The target is a bacterial enoyl-CoA hydratase.

Target sequence: MSEDKVELRREGSLGWIALNQPDRRNPLDRETAERVTEAFRTHFGDPDVRSVVVTGTGKAFCAGGDLRQMGNFSDMGTAAAFDWPEPIVELHRLMLRADKPIIAAVNGPAYAGGMGLAGMCDILLSVRGARFAMPEIKVGIFPMIIVAHLCRALPRKRLMEMMFTGEPMGAEEAHSLGFVNRLYDTPEDMTDGVKAYAEKFERVSPYAAKLGRRAFNLLADMPADQAIDAAQFLVMPFHLGEDIKEGAAAFLDGRDPAWFPRHDS

Starting binder sequence: MRELIRKLFRELNLLRKFIGEGFFDANSRKLAEFLQELLDPDIVQELYEEEIVNNKDPEKIPEEEAAQRFFDAFEELMRAYLRSQ

Modelled complex:
Amino acid sequence: MSEDKVELRREGSLGWIALNQPDRRNPLDRETAERVTEAFRTHFGDPDVRSVVVTGTGKAFCAGGDLRQMGNFSDMGTAAAFDWPEPIVELHRLMLRADKPIIAAVNGPAYAGGMGLAGMCDILLSVRGARFAMPEIKVGIFPMIIVAHLCRALPRKRLMEMMFTGEPMGAEEAHSLGFVNRLYDTPEDMTDGVKAYAEKFERVSPYAAKLGRRAFNLLADMPADQAIDAAQFLVMPFHLGEDIKEGAAAFLDGRDPAWFPRHDS
Amino acid sequence: MRELIRKLFRELNLLRKFIGEGFFDANSRKLAEFLQELLDPDIVQELYEEEIVNNKDPEKIPEEEAAQRFFDAFEELMRAYLRSQ
């Protein structure tokens, strides 16, 4: 079997997705985006998976979507140039509407589409040495797809500075701005951190996580007055779910809820 | 838009059997009033009458399935509304 550009595996309740072109710094090219999308679909459809983590192999998270690939439009027909970003757009749509928490484990440089991929995750864990950049301006273009969500994840002035200069931001600064949730000294420490988050998420009702994530993303897109009114109707499905009944019973009984992970003997 | 509103009321109506009648009546009216502020109020009222008021014996399905279908329909309608803005 030829090497897969994207590796996927399950570790307990955690679904791993690893970009697997370390010799090319893990570019998020068309084929890779399609395979990441399929890997997400596999994990989201697996009832044993409670959370999903995306990481890179080797020295970079995703930094190989280099300027040469962005400059290939002159070799494409007009229709192909319009369709070129479709797999990236589809990946972002899938992640936006996902039913499970998504963790980015940023093991090194995350540039352009790679910064976007990491920023689209719910939780971003990073080694201290990682860097984030949007270098598109250096070839006379501007980041577009990733801005749709990064504009909500970073302060406007810092984001504009990064986009207009193409210069990297270090992981410690990214943490100070709330873009990175936790910093780790080594990749091994970060792997332990990912597992610690997975343990937290497997103790959460899958029903509550699924509906809560979707409700949050919907409400966040609404004007505040409308969002408050809409929220009352989004609460109703939680009151009718099996997990709220079990959660209440477990709390009153002083026991763990049934959705906690099980181990067959 | 009209069919999305109809779908939402149909999925809401499936919850009638799991929510006390008073709670269902109050909440279905609140939802209709919320939609009337965002969408064509005459269409909303028409479909509320048709799918809720005049349809008091909806099909019986599992409670969690009914809750999920309502959530999905509400999300779909709201996203269509936001796109229209």

None of these binders has been made or assayed, so all structures and effects on binding are predictions.

## Trial 1: L38M + E75I

The parent sequence, meaning the best binder so far, is at first the starting design. Its L38, on helix 2, rests against target Q226, while E75, on helix 4, forms a salt bridge with target R214.

The pair is expected to reduce affinity and is dropped. M38 only grazes Q226, and I75 trades the salt bridge for contact with target L218 and L234. The new hydrophobic contact apparently does not repay what is lost, though either mutation could be responsible.

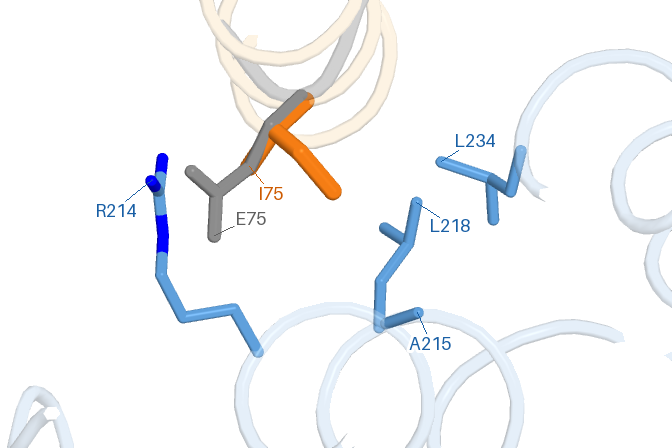
E75I beside target R214, A215, L218 and L234, with the old side chain in gray, the new one in orange and target residues in blue. In every panel, a dashed line is a polar contact in that particular model; the discussion ignores those that don't recur across predictions.

## Trial 2: E63Q + Q68I

Both positions lie on helix 4. Binder E63 touches target L240 and pairs with the charge of K245, and binder Q68 hydrogen bonds to target K210.

The calculation favors this variant, which becomes the parent sequence. Q63 gives up the salt bridge but stays against L240 and hydrogen bonds to its backbone. I68 leaves K210 for target Y207, whose aromatic ring suits a nonpolar neighbor. Removing a negative charge near target E242 may also help, but the mutations cannot be credited separately.

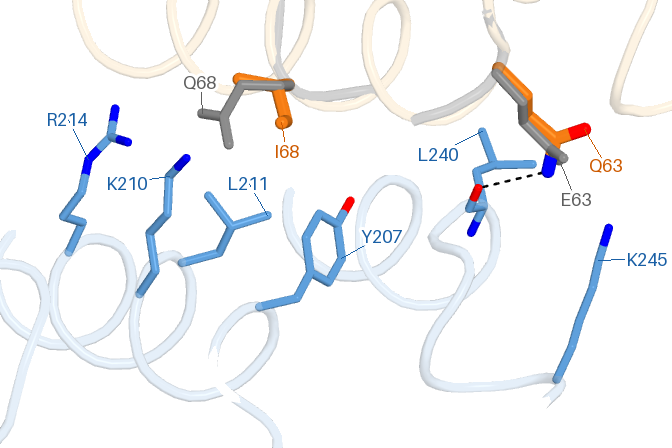
E63Q + Q68I with target Y207, K210, L240 and K245.

## Trial 3: L82K

Near the end of helix 4, binder L82 lies against target D221 and M222.

Lysine is expected to hurt, so leucine stays. K82 makes little contact with D221 despite the opposite charge, and it loses M222. Binder R79 also loses its salt bridge to D221 and its contact with target L218, suggesting that leucine helps seat this end of the helix.

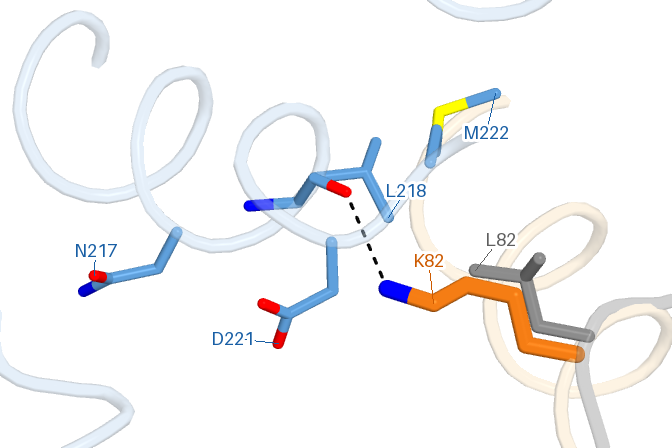
L82K with target N217, L218, D221 and M222.

## Trial 4: F70Y

Binder F70, on helix 4, sits against target F233, M236 and P237. Tyrosine adds a hydroxyl to its ring.

This mutation is expected to enhance affinity and joins E63Q + Q68I in the parent sequence. Y70 keeps the P237 contact and hydrogen bonds to the backbone of F233, while binder L15 and I19 now reach M236. The likely advantage is a ring that still covers nonpolar surface while also satisfying a polar backbone group.

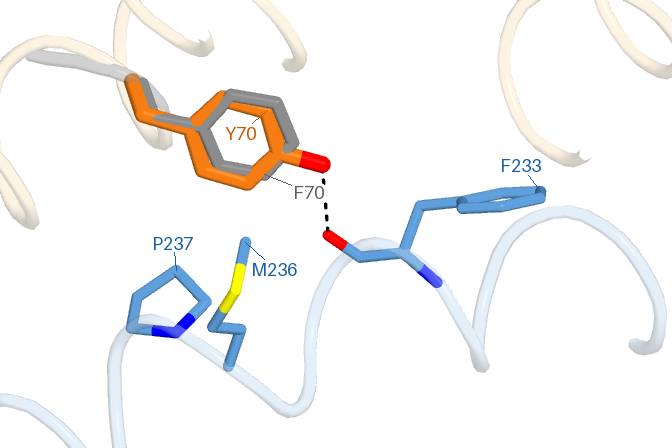
F70Y with target F233, M236 and P237.

## Trial 5: F71L + F74A

On helix 4, binder F71 nestles among target L211, R214, A215, L234 and P237. Binder F74 covers target L218, A230, F233 and L234.

The variant is expected to be a much weaker binder and is discarded. It cannot be placed reliably on the target, so its contacts are unknown. Shrinking both side chains probably hollows out the hydrophobic center of the interface, though their separate costs are unresolved.

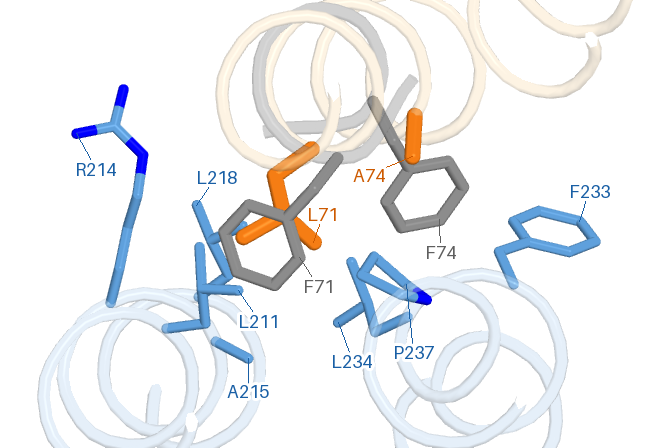
F71L + F74A with target L211, R214, L218, F233, L234 and P237.

## Trial 6: F23Y

Binder F23, on helix 2, makes only glancing contact with target M236.

Tyrosine here is disfavored by the calculation, and the parent sequence stands. Y23 meets M236 just as lightly, with no new hydrogen bond to the target. The contacts do not explain the loss.

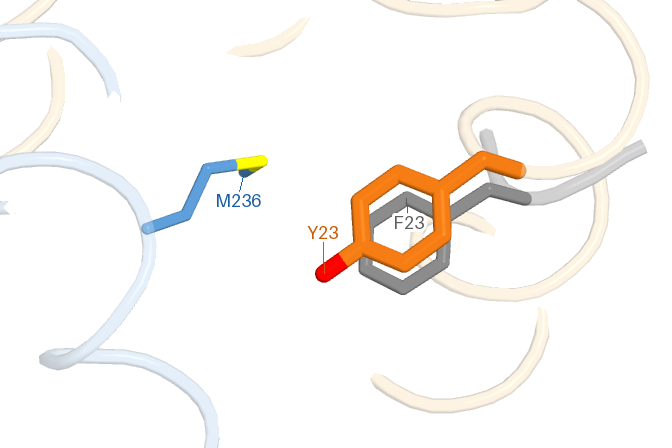
F23Y beside target M236.

## Trial 7: F74W + R79Y

Binder F74 occupies the patch formed by target L218, A230, F233 and L234. Farther along helix 4, R79 touches target L218 and forms a salt bridge with D221.

Together the mutations are expected to hurt, and neither is kept. W74 contacts the same residues as phenylalanine did. Y79 loses the salt bridge and lies against target L96, R97 and L218, while binder R83 approaches the like charge of target R93. Crowding by tryptophan or poorer electrostatics could each account for the result.

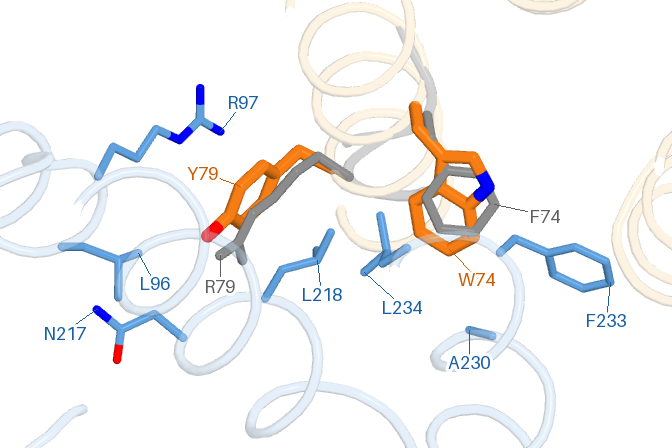
F74W + R79Y with target L96, R97, L218, A230, F233 and L234.

## Trial 8: I19H + E37Q

Binder I19, in the loop after helix 1, touches target M236 and L240. On helix 2, binder E37 sits near target D229, which is also negative.

The calculation disfavors the pair, leaving the parent sequence unchanged. H19 only skims M236 and L240, and Q37 has little contact with D229. Any relief of repulsion may be outweighed by losing the loop's hydrophobic contact.

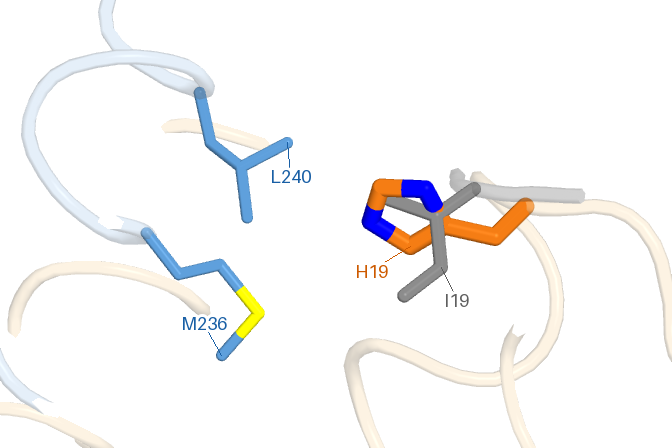
I19H with target M236 and L240.

## Trial 9: R79Y

This trial changes binder R79 alone, the residue that contacts target L218 and pairs with D221.

Predicted affinity is essentially unchanged, and the parent sequence keeps arginine. Y79 rests on target R97 and L218, which may compensate for the missing salt bridge. Since R79Y is neutral by itself, F74W becomes the likelier cause of the loss in trial 7.

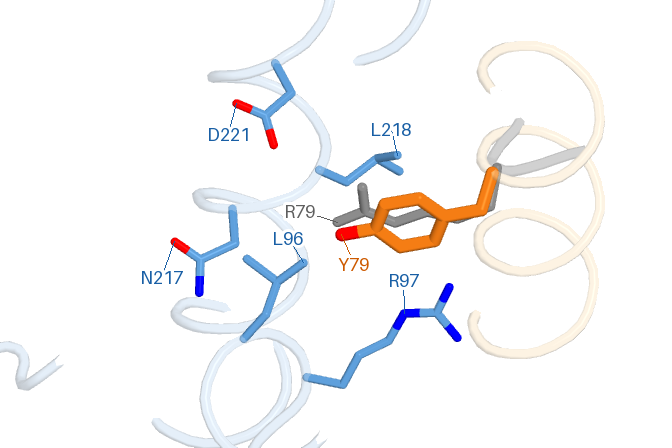
R79Y with target R97, L218 and D221.

## Trial 10: F34L + R79Y

Binder F34, on helix 2, spans target D229, A230 and F233. R79 again starts against target L218 and D221.

This combination is expected to be a weaker binder and is set aside. Y79 makes the same contacts as it does alone, while L34 keeps D229 and F233 but no longer reaches A230. The cost therefore probably comes from F34L, with leucine covering less surface than the ring.

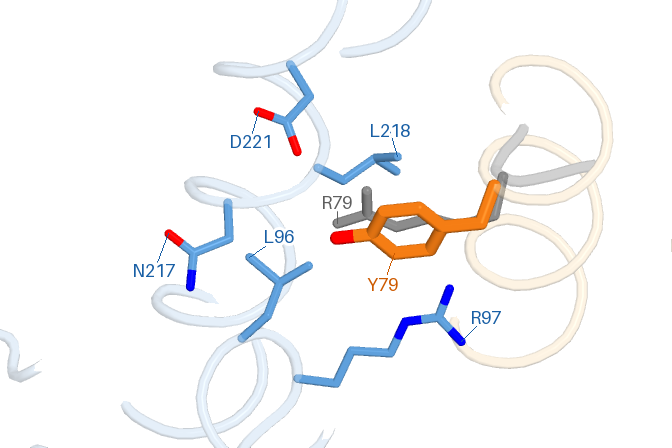
R79Y with target L96, R97, N217, L218 and D221.

## Trial 11: D72I + F74I

On helix 4, binder D72 forms a salt bridge with target R214, and binder F74 lies over target L218, A230, F233 and L234.

The isoleucines are expected to reduce affinity and are not retained. I72 cannot pair with R214 and scarcely reaches it. I74 loses L218 and A230 and only brushes F233 and L234. Either loss could matter, since a hydrophobic side chain offers little unless its shape brings it into contact.

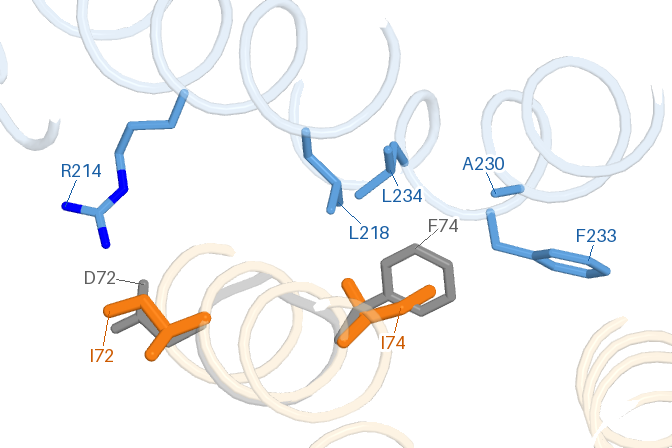
D72I + F74I with target R214, L218, A230, F233 and L234.

## Trial 12: I19H + Y81F

Binder I19 contacts target M236 and L240 from the loop, and Y81, on helix 4, hydrogen bonds to target Q226.

The variant is disfavored by the calculation and dropped. H19 retains only L240, and binder L15 also loses M236. F81 still touches Q226 but lacks the hydroxyl for a hydrogen bond. Both variants containing I19H loosen contact with M236, which casts suspicion on histidine, although it is never tried alone.

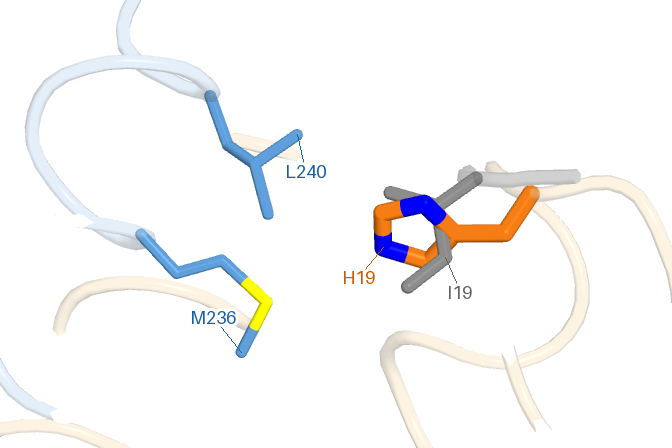
I19H beside target M236 and L240.

## Trial 13: V53E

Binder V53 lies on helix 3 and has no persistent contact with the target.

Glutamate is expected to hurt, so valine remains. E53 does not engage the target either, and the interface offers no explanation. An effect of the added charge on the binder's own fold is one possibility.

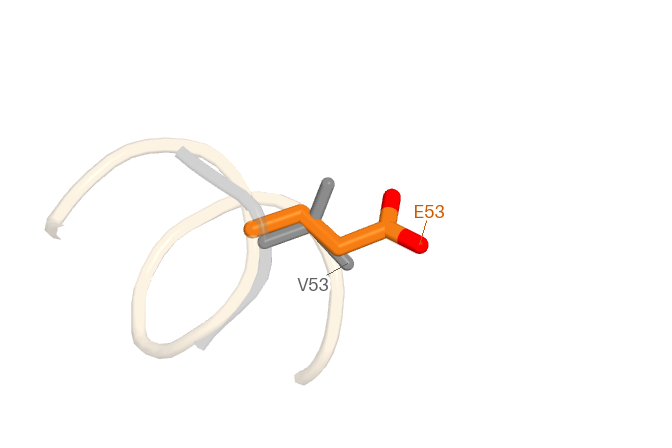
V53E, with no target residue near enough to show.

## Trial 14: E3K + I43E

Neither binder E3, on helix 1, nor I43, on helix 3, consistently touches the target.

The calculation is indifferent to this pair, and the parent sequence is retained. K3 and E43 also stay off the interface, which probably explains why the charge changes are tolerated.

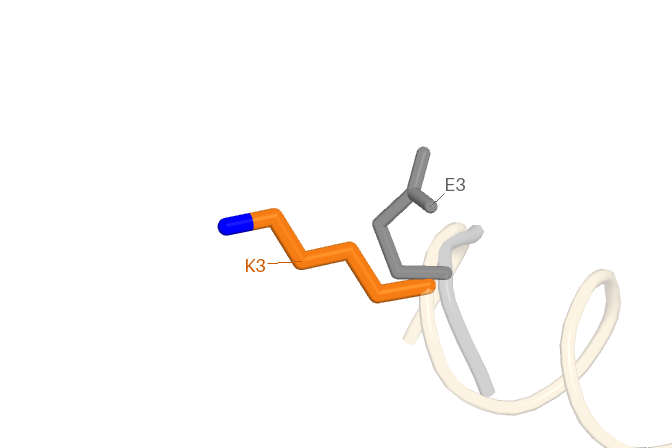
E3K, with no target residue close enough to appear.

## Trial 15: A67M + L82R

On helix 4, the small binder residue A67 sits against target P237, while binder L82 meets target D221 and M222.

These mutations are expected to reduce affinity sharply and are rejected. No dependable model of the complex emerges. Methionine may be too large for the space beside P237, and arginine puts a positive charge where lysine was already disfavored. Their shares of the loss are unknown.

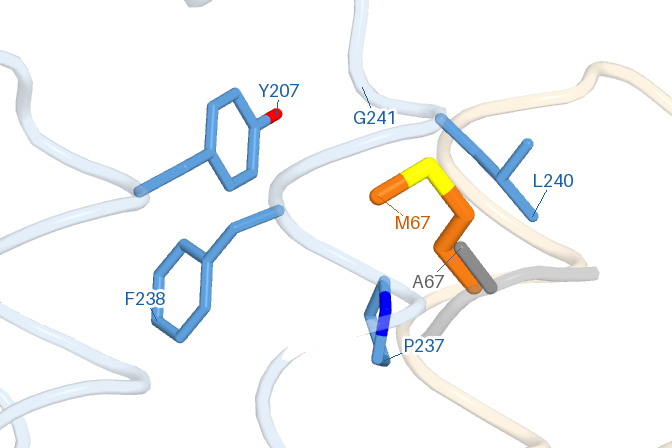
A67M with target Y207, P237, F238, L240 and G241.

## Trial 16: F34Q + Y81T

Binder F34 covers target D229, A230 and F233, and binder Y81 supplies the hydrogen bond to target Q226.

The calculation strongly disfavors the pair, so the parent sequence stays. The binder's position is too uncertain to assign contacts. Plausibly, polar glutamine is a poor match for A230 and F233, and threonine is too short to reach Q226, but neither effect is isolated.

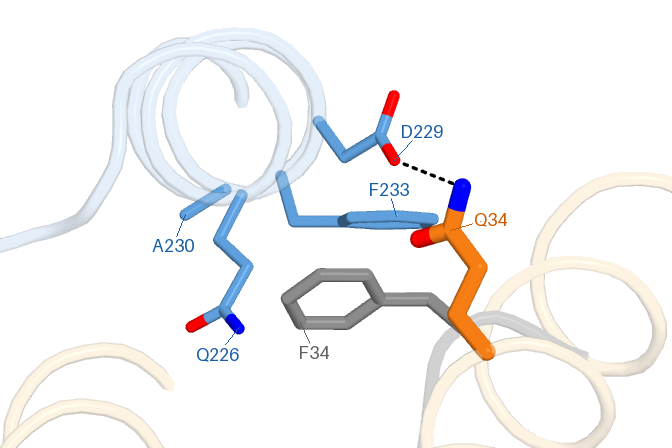
F34Q with target Q226, D229, A230 and F233.

## Trial 17: I19V

Binder I19 touches target M236 and L240. Valine is similarly branched but one carbon smaller.

Little change in affinity is expected, and isoleucine is kept. V19 holds L240 but loses M236, so that contact from position 19 seems dispensable. If histidine contributed to the earlier losses, its polarity or shape may matter more than the missing contact.

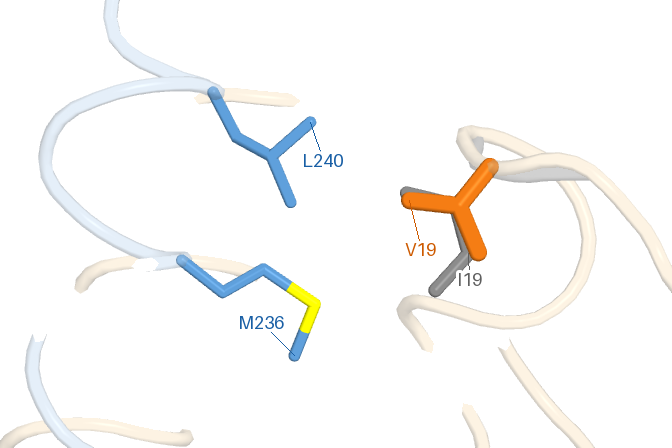
I19V with target M236 and L240.

## The final design and what the target wants

The best design carries E63Q + Q68I + F70Y and is expected to be a much stronger binder than the starting design.

Final binder sequence: MRELIRKLFRELNLLRKFIGEGFFDANSRKLAEFLQELLDPDIVQELYEEEIVNNKDPEKIPQEEAAIRYFDAFEELMRAYLRSQ

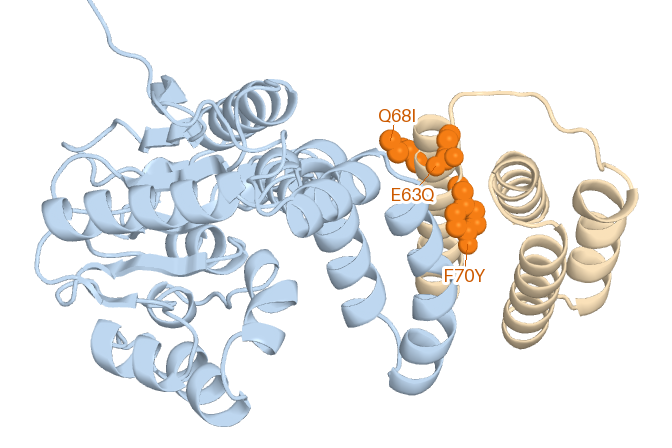
The final complex, with the target in pale blue, the binder in pale orange and side chains that differ from the start as orange spheres.

The predictions favor an aromatic center, with binder F71 and F74 on helix 4 and F34 on helix 2 covering the target's nonpolar surface around L211, L218, A230, F233, L234 and P237. Beside it, they favor tyrosine at 70 for its backbone hydrogen bond, and Q63 together with I68, facing target L240 and Y207. Leucine is preferred at 82, isoleucine or valine serves at 19, and position 79 accepts arginine or tyrosine.

The calculation argues against lysine at 82, tyrosine at 23 and glutamate at 53. On the less direct evidence of paired mutations, it also discourages shrinking the central rings or enlarging positions 67 and 74, and favors keeping the binder's polar links: D72 and E75 to target R214, and Y81 to target Q226.